# Design review: a minibinder for 5-formyltetrahydrofolate cyclo-ligase

The target was 5-formyltetrahydrofolate cyclo-ligase from Bacillota.

Target sequence: MDKKVMRKEMLENRSKLTKKEIREKSNKIKEKLMRLEKFKEAQVIFSFISFGDEVDTHEIIKESLKLGKRVGVPVTIPEGRKLLVSELYDFDKELELGYYDILAPKEEYIREIHPKEIDVVLVPGVVFTPAGYRIGYGGGYYDRFFSKNKDIYKIGLCFDMQIADEIPIDLYDIPVDIIITEDRIIDCSKENY

Starting binder sequence: MILRYLELMEKFAREGLSPAEKKEAKEIQKKFGDAQMNAALEHIMKFVKENGLSDEVLDFIHR

All structures and outcomes were computational predictions; nothing was measured experimentally.

## Trial 1: Lys30Leu and Asp55Ala

Binder Lys30 grazed target Arg81 and Tyr141, while binder Asp55 formed a salt bridge with target Lys8. The binder with Lys30Leu and Asp55Ala was predicted to underperform the parent sequence (the best design so far, here the starting one). It could not be placed reliably on the target. Losing the charge pair with Lys8 was one plausible cause.

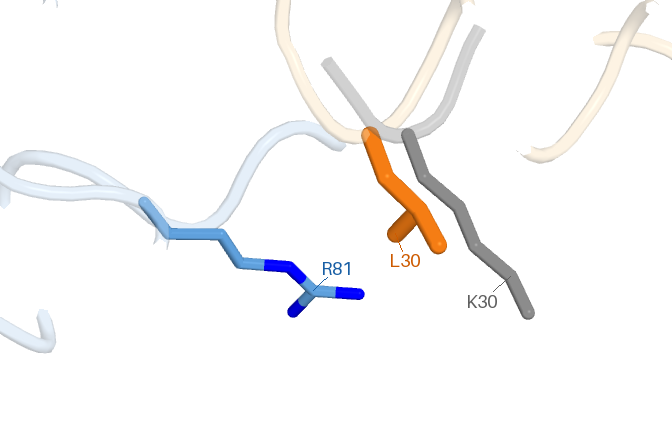
Binder Lys30Leu near target Arg81, with the old side chain gray, the new one orange and the target residue blue. In every panel, a dashed line is a polar contact in that particular model; the text follows the consensus of the predictions, so the two can differ.

## Trial 2: Phe32Leu, Asp34Asn and Leu41Gln

Binder Asp34 rested against target Tyr137 and Tyr142, while binder Phe32 and Leu41 brushed target Tyr141 and Leu11, respectively. I'd call these changes a predicted loser for binding, and the parent sequence stayed. No dependable complex emerged, so contacts could not explain the result.

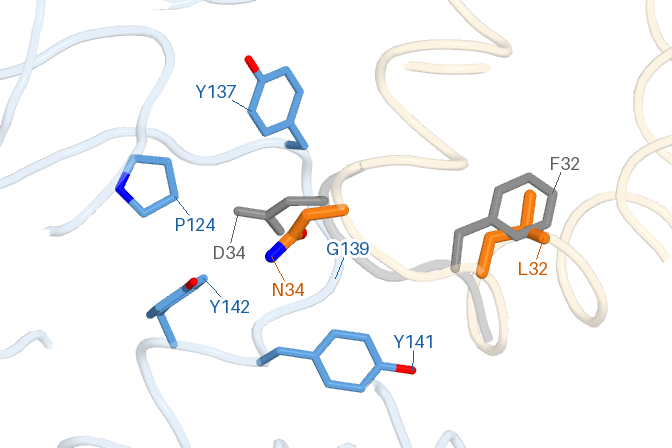
Asp34Asn and Phe32Leu overlaid on the parent's pose, with target Tyr137, Tyr141 and Tyr142.

## Trial 3: Phe32Trp, Asp34Phe and Ala35Val

Three binder residues were enlarged: Phe32 at the edge of target Tyr141, Asp34 against target Tyr137 and Tyr142, and Ala35 just reaching target Ile102. The combination tended to worsen predicted binding and was dropped. Its placement was uncertain, perhaps because the added bulk crowded the start of binder helix 3.

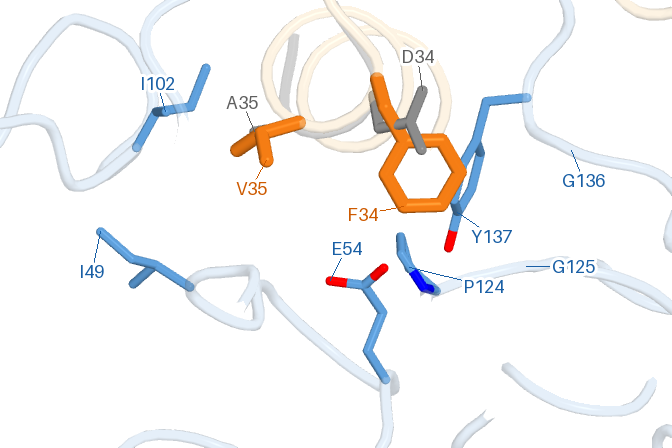
Asp34Phe and Ala35Val overlaid on the parent's pose, with target Glu54, Ile102, Pro124 and Tyr137.

## Trial 4: Phe32Leu and Arg63Glu

Binder Phe32, in a loop, skimmed target Tyr141, and the binder's terminal Arg63 held a positive charge close to target Lys4. On this prediction, Phe32Leu with Arg63Glu would make binding far stronger, and the variant became the parent sequence.

The new contacts were faint: Leu32 with target Gly139 and Tyr141, and Glu63 with target Lys4. Relief of charge repulsion was a likely contributor, although neither change was tested alone.

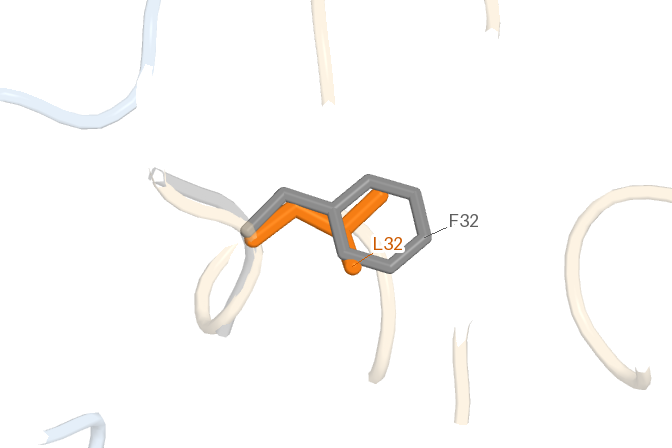
Binder Phe32Leu, with no target residue near enough to be drawn.

## Trial 5: Leu3Pro, Lys30Arg and Glu63Asn

Binder Leu3 lay against target Tyr99 and Tyr100. Binder Lys30 grazed target Arg81, Gly139 and Tyr141, as Glu63 did target Lys4. In predicted binding, the changes presumably made the binder inferior to the parent sequence.

Pro3 kept only target Tyr99. Arg30 gained a backbone hydrogen bond with target Arg81 but brought like charges together, and Asn63 hydrogen-bonded to target Lys4. Repulsion and poorer tyrosine coverage may have outweighed the new bonds.

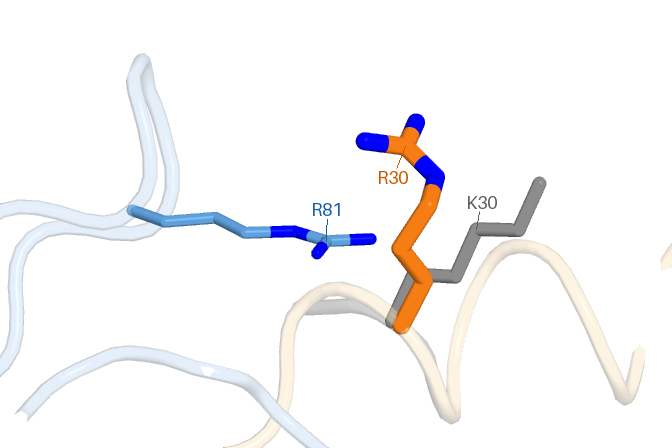
Lys30Arg beside target Arg81.

## Trial 6: Leu6Trp, Lys31Gly and Met45Lys

Binder Leu6 contacted target Tyr100, and binder Lys31 leaned on target Pro78 with a backbone hydrogen bond to Tyr141. Binder Met45 skimmed target Leu11, Glu12 and Ser15. The variant fell far short of the parent sequence in predicted binding and had no trustworthy bound arrangement. Glycine may have loosened helix 2, or tryptophan may have been too large.

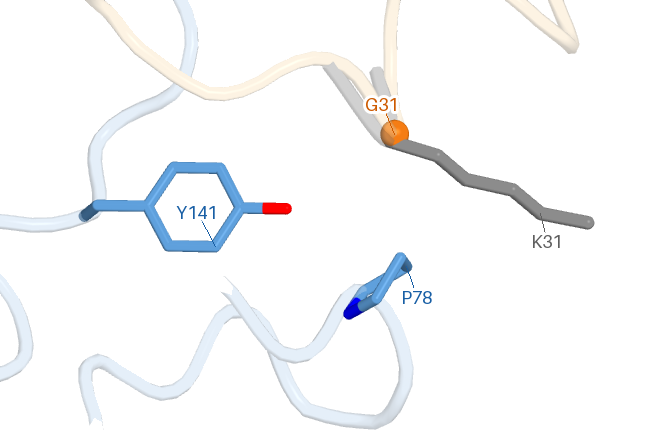
Lys31Gly with target Pro78 and Tyr141.

## Trial 7: Asn38Trp and Asp59Leu

Binder Asn38 nestled against target Phe51 and Tyr137, hydrogen-bonding to Tyr137 and to the Phe51 backbone. Binder Asp59 made a salt bridge with target Lys8. I'd call this pair a heavy loser for predicted binding. The binder's position was unresolved, but tryptophan probably overfilled a snug site, and leucine could not pair with a charge.

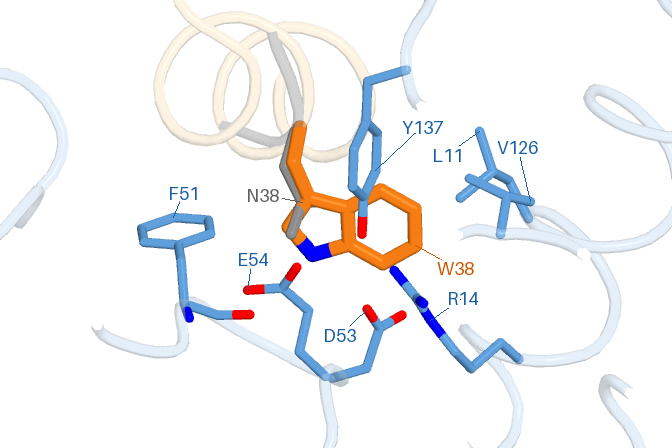
Asn38Trp overlaid on the parent's pose, with target Arg14, Phe51, Glu54 and Tyr137.

## Trial 8: Leu3Gln, Leu32Phe and Asp34His

Binder Leu3 covered target Tyr99 and Tyr100, Leu32 brushed target Gly139 and Tyr141, and Asp34 met target Tyr137 and Tyr142. Replacing them tended to weaken modelled binding.

Gln3 only just reached target Tyr100, and Phe32 stayed peripheral. His34 contacted target Phe48, Glu54, Pro124 and Tyr137, hydrogen-bonding to Glu54. Elsewhere, binder Asn38 lost its hydrogen bond to target Tyr137, and binder His43 left target Tyr100, suggesting that helix 3 had shifted.

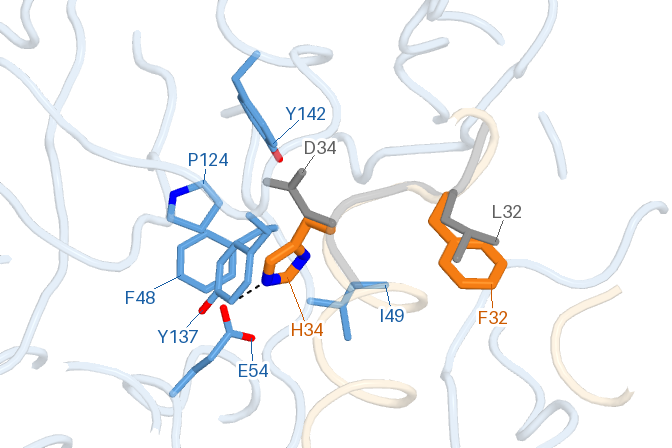
Asp34His and Leu32Phe with target Phe48, Glu54, Pro124 and Tyr137.

## Trial 9: Met45Arg and His62Tyr

Binder Met45 lightly touched target Leu11, Glu12 and Ser15. Binder His62 sat against target Lys4, Arg7 and Lys8, with a backbone hydrogen bond to Arg7. On this prediction, the two changes would make binding weaker.

Arg45 made little contact, while Tyr62 traded target Lys4 for Leu11 and lost the backbone bond. Binder Asn38 also lost its hydrogen bond to target Tyr137, and binder Leu58 left target Lys8. The larger ring may have displaced helix 4.

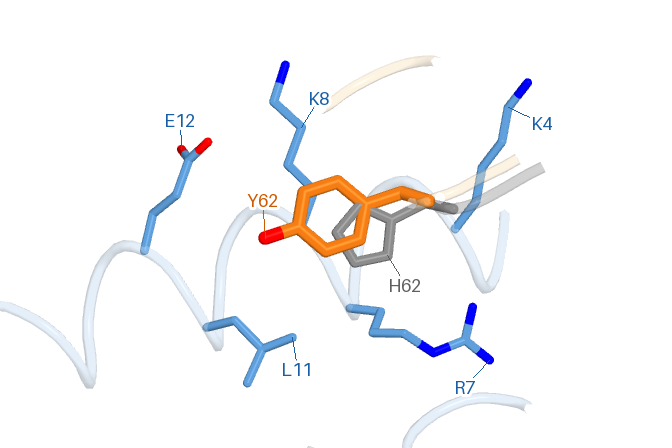
His62Tyr with target Lys4, Arg7, Lys8 and Leu11.

## Trial 10: Leu41Ile and Glu42Lys

In binder helix 3, Leu41 scarcely reached target Leu11, and Glu42 lay on target Phe51. In modelled binding, Leu41Ile and Glu42Lys presumably made the binder superior to the parent sequence, and both were carried forward.

Ile41 settled against target Leu11 and Lys42 formed a salt bridge with target Asp53, though binder Met37 eased away from target Tyr137. Closer hydrophobic packing, better charge matching or both could have helped.

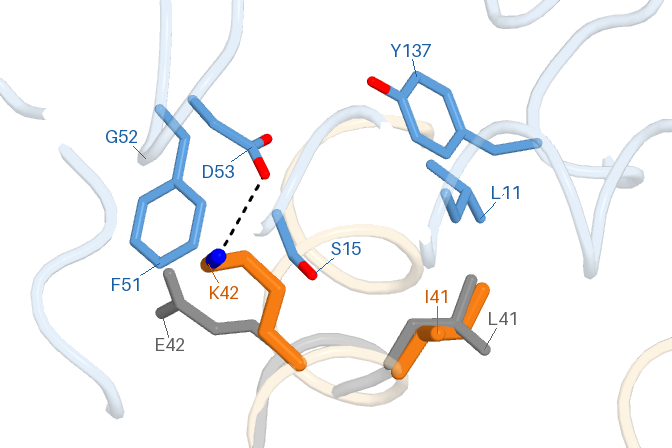
Glu42Lys and Leu41Ile with target Leu11, Phe51 and Asp53.

## Trial 11: Ile2Phe, Lys42Leu and His62Glu

Binder Ile2 contacted target Tyr99 and Tyr100, Lys42 paired with target Asp53, and His62 met target Lys4, Arg7 and Lys8. The binder with these changes was computed to underperform the parent sequence by a wide margin.

Phe2 lay on target Tyr100 and Ile102, and Leu42 on target Phe51 and Asp53. Glu62 gained a salt bridge to target Arg7 but gave up the backbone bond and the Lys8 contact. Binder Asn38 again lost its hydrogen bond to target Tyr137. The accumulated losses may have outweighed the new charge pair.

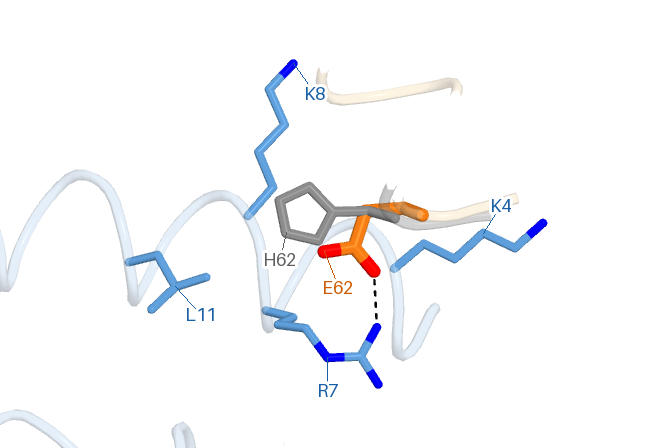
His62Glu with target Lys4, Arg7, Lys8 and Leu11.

## Trial 12: Lys30Thr, Leu32Phe and Met45Val

Binder Lys30 now leaned on target Arg81 despite their like charges, Leu32 grazed target Gly139 and Tyr141, and Met45 rested on target Glu12. I'd call the changes a large predicted loss for binding.

Thr30 and Phe32 made only glancing contacts and Val45 held none steadily, although binder Met37 regained target Tyr137. Threonine and valine, both short and ill-suited to helices, probably lacked reach. Restoring Phe32 may also have hurt.

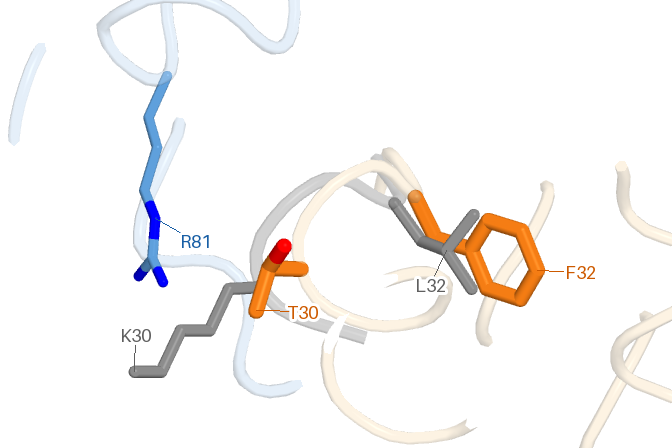
Lys30Thr and Leu32Phe with target Arg81.

## Trial 13: Ile2Leu, Leu6Val and His62Ala

Binder Ile2 touched target Tyr99 and Tyr100, Leu6 touched target Tyr100, and His62 spanned target Lys4, Arg7 and Lys8. Together the changes tended to reduce predicted binding.

Leu2 and Val6 both met target Tyr100, but position 2 no longer reached Tyr99. Ala62 kept the backbone bond to target Arg7 yet lay only against Lys4. Reduced packing at both ends of the binder was the likely cost.

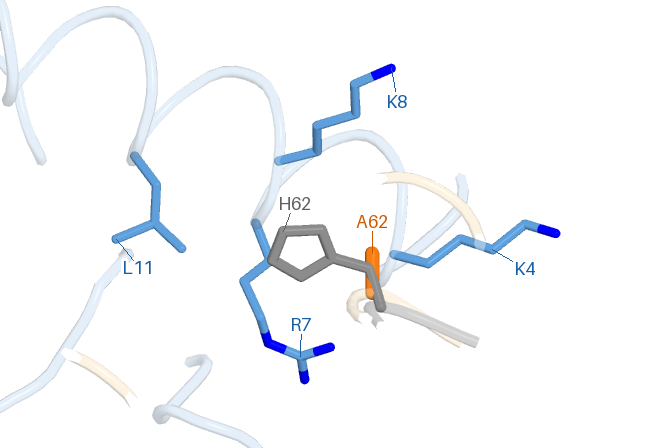
His62Ala with target Lys4, Arg7, Lys8 and Leu11.

## Trial 14: Ala35Leu, Ala39Gly and Leu58Ser

Binder Ala35 brushed target Ile102, Ala39 fitted against target Phe51 and Ile102, and Leu58 lay along target Lys8. On this prediction, the changes would make binding much weaker. No reliable complex was obtained. Glycine plausibly removed a close-fitting methyl group and destabilized helix 3, but its effect was not isolated.

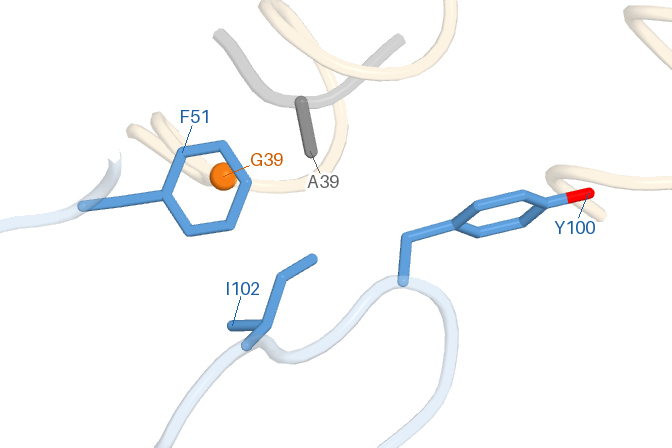
Ala39Gly overlaid on the parent's pose, with target Phe51, Tyr100 and Ile102.

## Trial 15: Met37Leu and Asp55Glu

Binder Met37 skimmed target Tyr137, and binder Asp55 paired with target Lys8. In expected binding, these conservative changes presumably left the binder on par with the parent sequence, which was retained.

Leu37 pressed against target Tyr137. Glu55 kept the salt bridge but sat near the like charge of target Glu12, and binder Lys30 slipped off target Arg81. Small gains and losses may have cancelled.

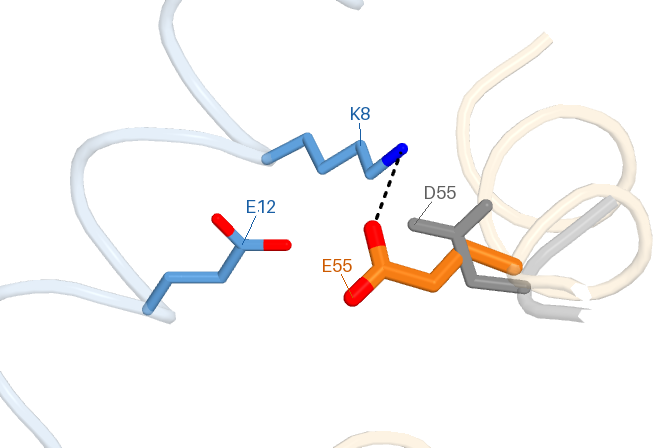
Asp55Glu with target Lys8 and Glu12.

## Trial 16: Ile2Phe, Leu6Met and Asn38Ala

Binder Ile2 contacted target Tyr99 and Tyr100, Leu6 contacted target Tyr100, and Asn38 hydrogen-bonded to target Tyr137 and the Phe51 backbone. The variant was predicted to outbind the parent sequence and replaced it.

Phe2 covered target Tyr100 and Ile102, Met6 stayed on target Tyr100, and Ala38 fitted against target Phe51 and Tyr137 without hydrogen bonds. Binder Met37 regained target Tyr137, while some contacts lapsed, including the salt bridge from binder Lys42 to target Asp53. Nonpolar fit apparently compensated for the polar losses, though no single change could be credited.

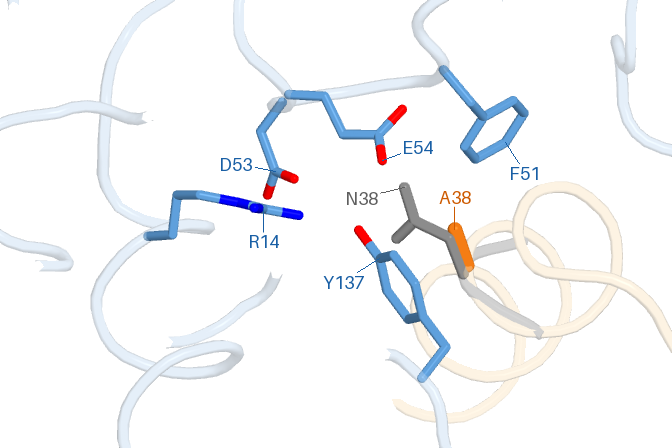
Asn38Ala with target Arg14, Phe51, Asp53 and Tyr137.

## Trial 17: Phe2Trp and Met45Tyr

Binder Phe2 lay on target Tyr100 and Ile102, and binder Met45 on target Glu12. I'd call this pair of larger rings a major loser for predicted binding. Trp2 added target Tyr99 to its partners and Tyr45 still met target Glu12, so the contacts did not explain the drop.

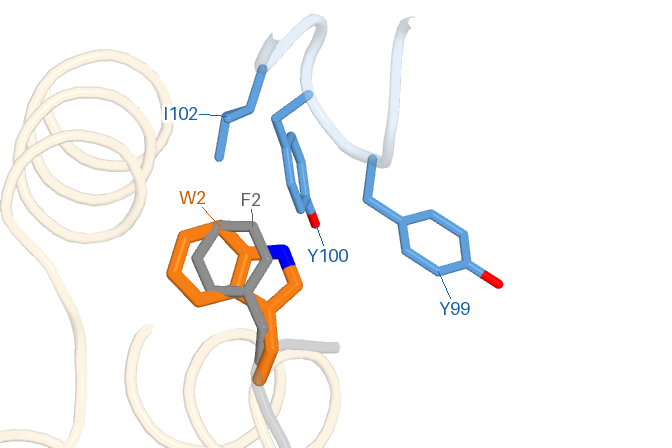
Phe2Trp with target Tyr99, Tyr100 and Ile102.

## Trial 18: Asp34Leu and Met45Tyr

Binder Asp34 sat against target Tyr137 and Tyr142, and binder Met45 against target Glu12. For Asp34Leu with Met45Tyr, computed binding was far lower, and the bound position was uncertain. Met45Tyr had now accompanied two large losses, but every variant replacing Asp34 had also lost, so either could have been responsible.

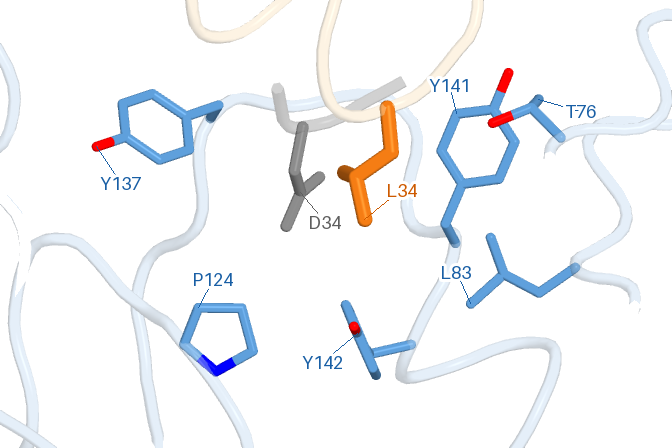
Asp34Leu with target Pro124, Tyr137, Tyr141 and Tyr142.

## The resulting design

The best design came from trial 16 and was predicted to bind far better than the start, with a confidently modelled interface. It carried Ile2Phe, Leu6Met, Phe32Leu, Asn38Ala, Leu41Ile, Glu42Lys and Arg63Glu.

Final binder sequence: MFLRYMELMEKFAREGLSPAEKKEAKEIQKKLGDAQMAAAIKHIMKFVKENGLSDEVLDFIHE

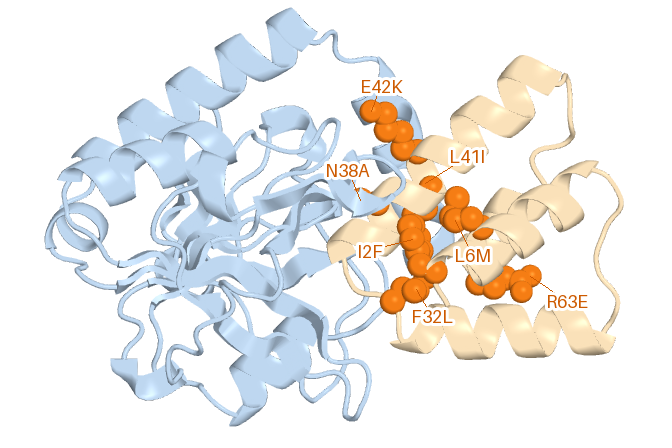
The final complex, with the target pale blue, the binder pale orange and side chains that differ from the start as orange spheres.

## What the target wanted from a binder

Because changes always came in groups, preferences at single positions remained inferences. The predictions favored nonpolar binder residues Phe2, Leu3 and Met6 over target Tyr99, Tyr100 and Ile102, and small side chains at binder positions 38 and 39 against target Phe51. Nearby, binder Met37, Ile41 and Lys42 covered target Tyr137, Leu11 and Phe51, respectively.

Along the target's basic helix, containing Lys4, Arg7 and Lys8, they favored binder Asp55, Asp59 and His62, with glutamate rather than arginine at position 63. They also favored keeping binder Lys30, Lys31, Leu32, Asp34 and Met45, since every variant replacing one of these fared worse.

The features to avoid, on these predictions, were bulk at binder position 38, glycine within the helices, a positive charge beside target Lys4, and loss of the acidic partners of target Lys8.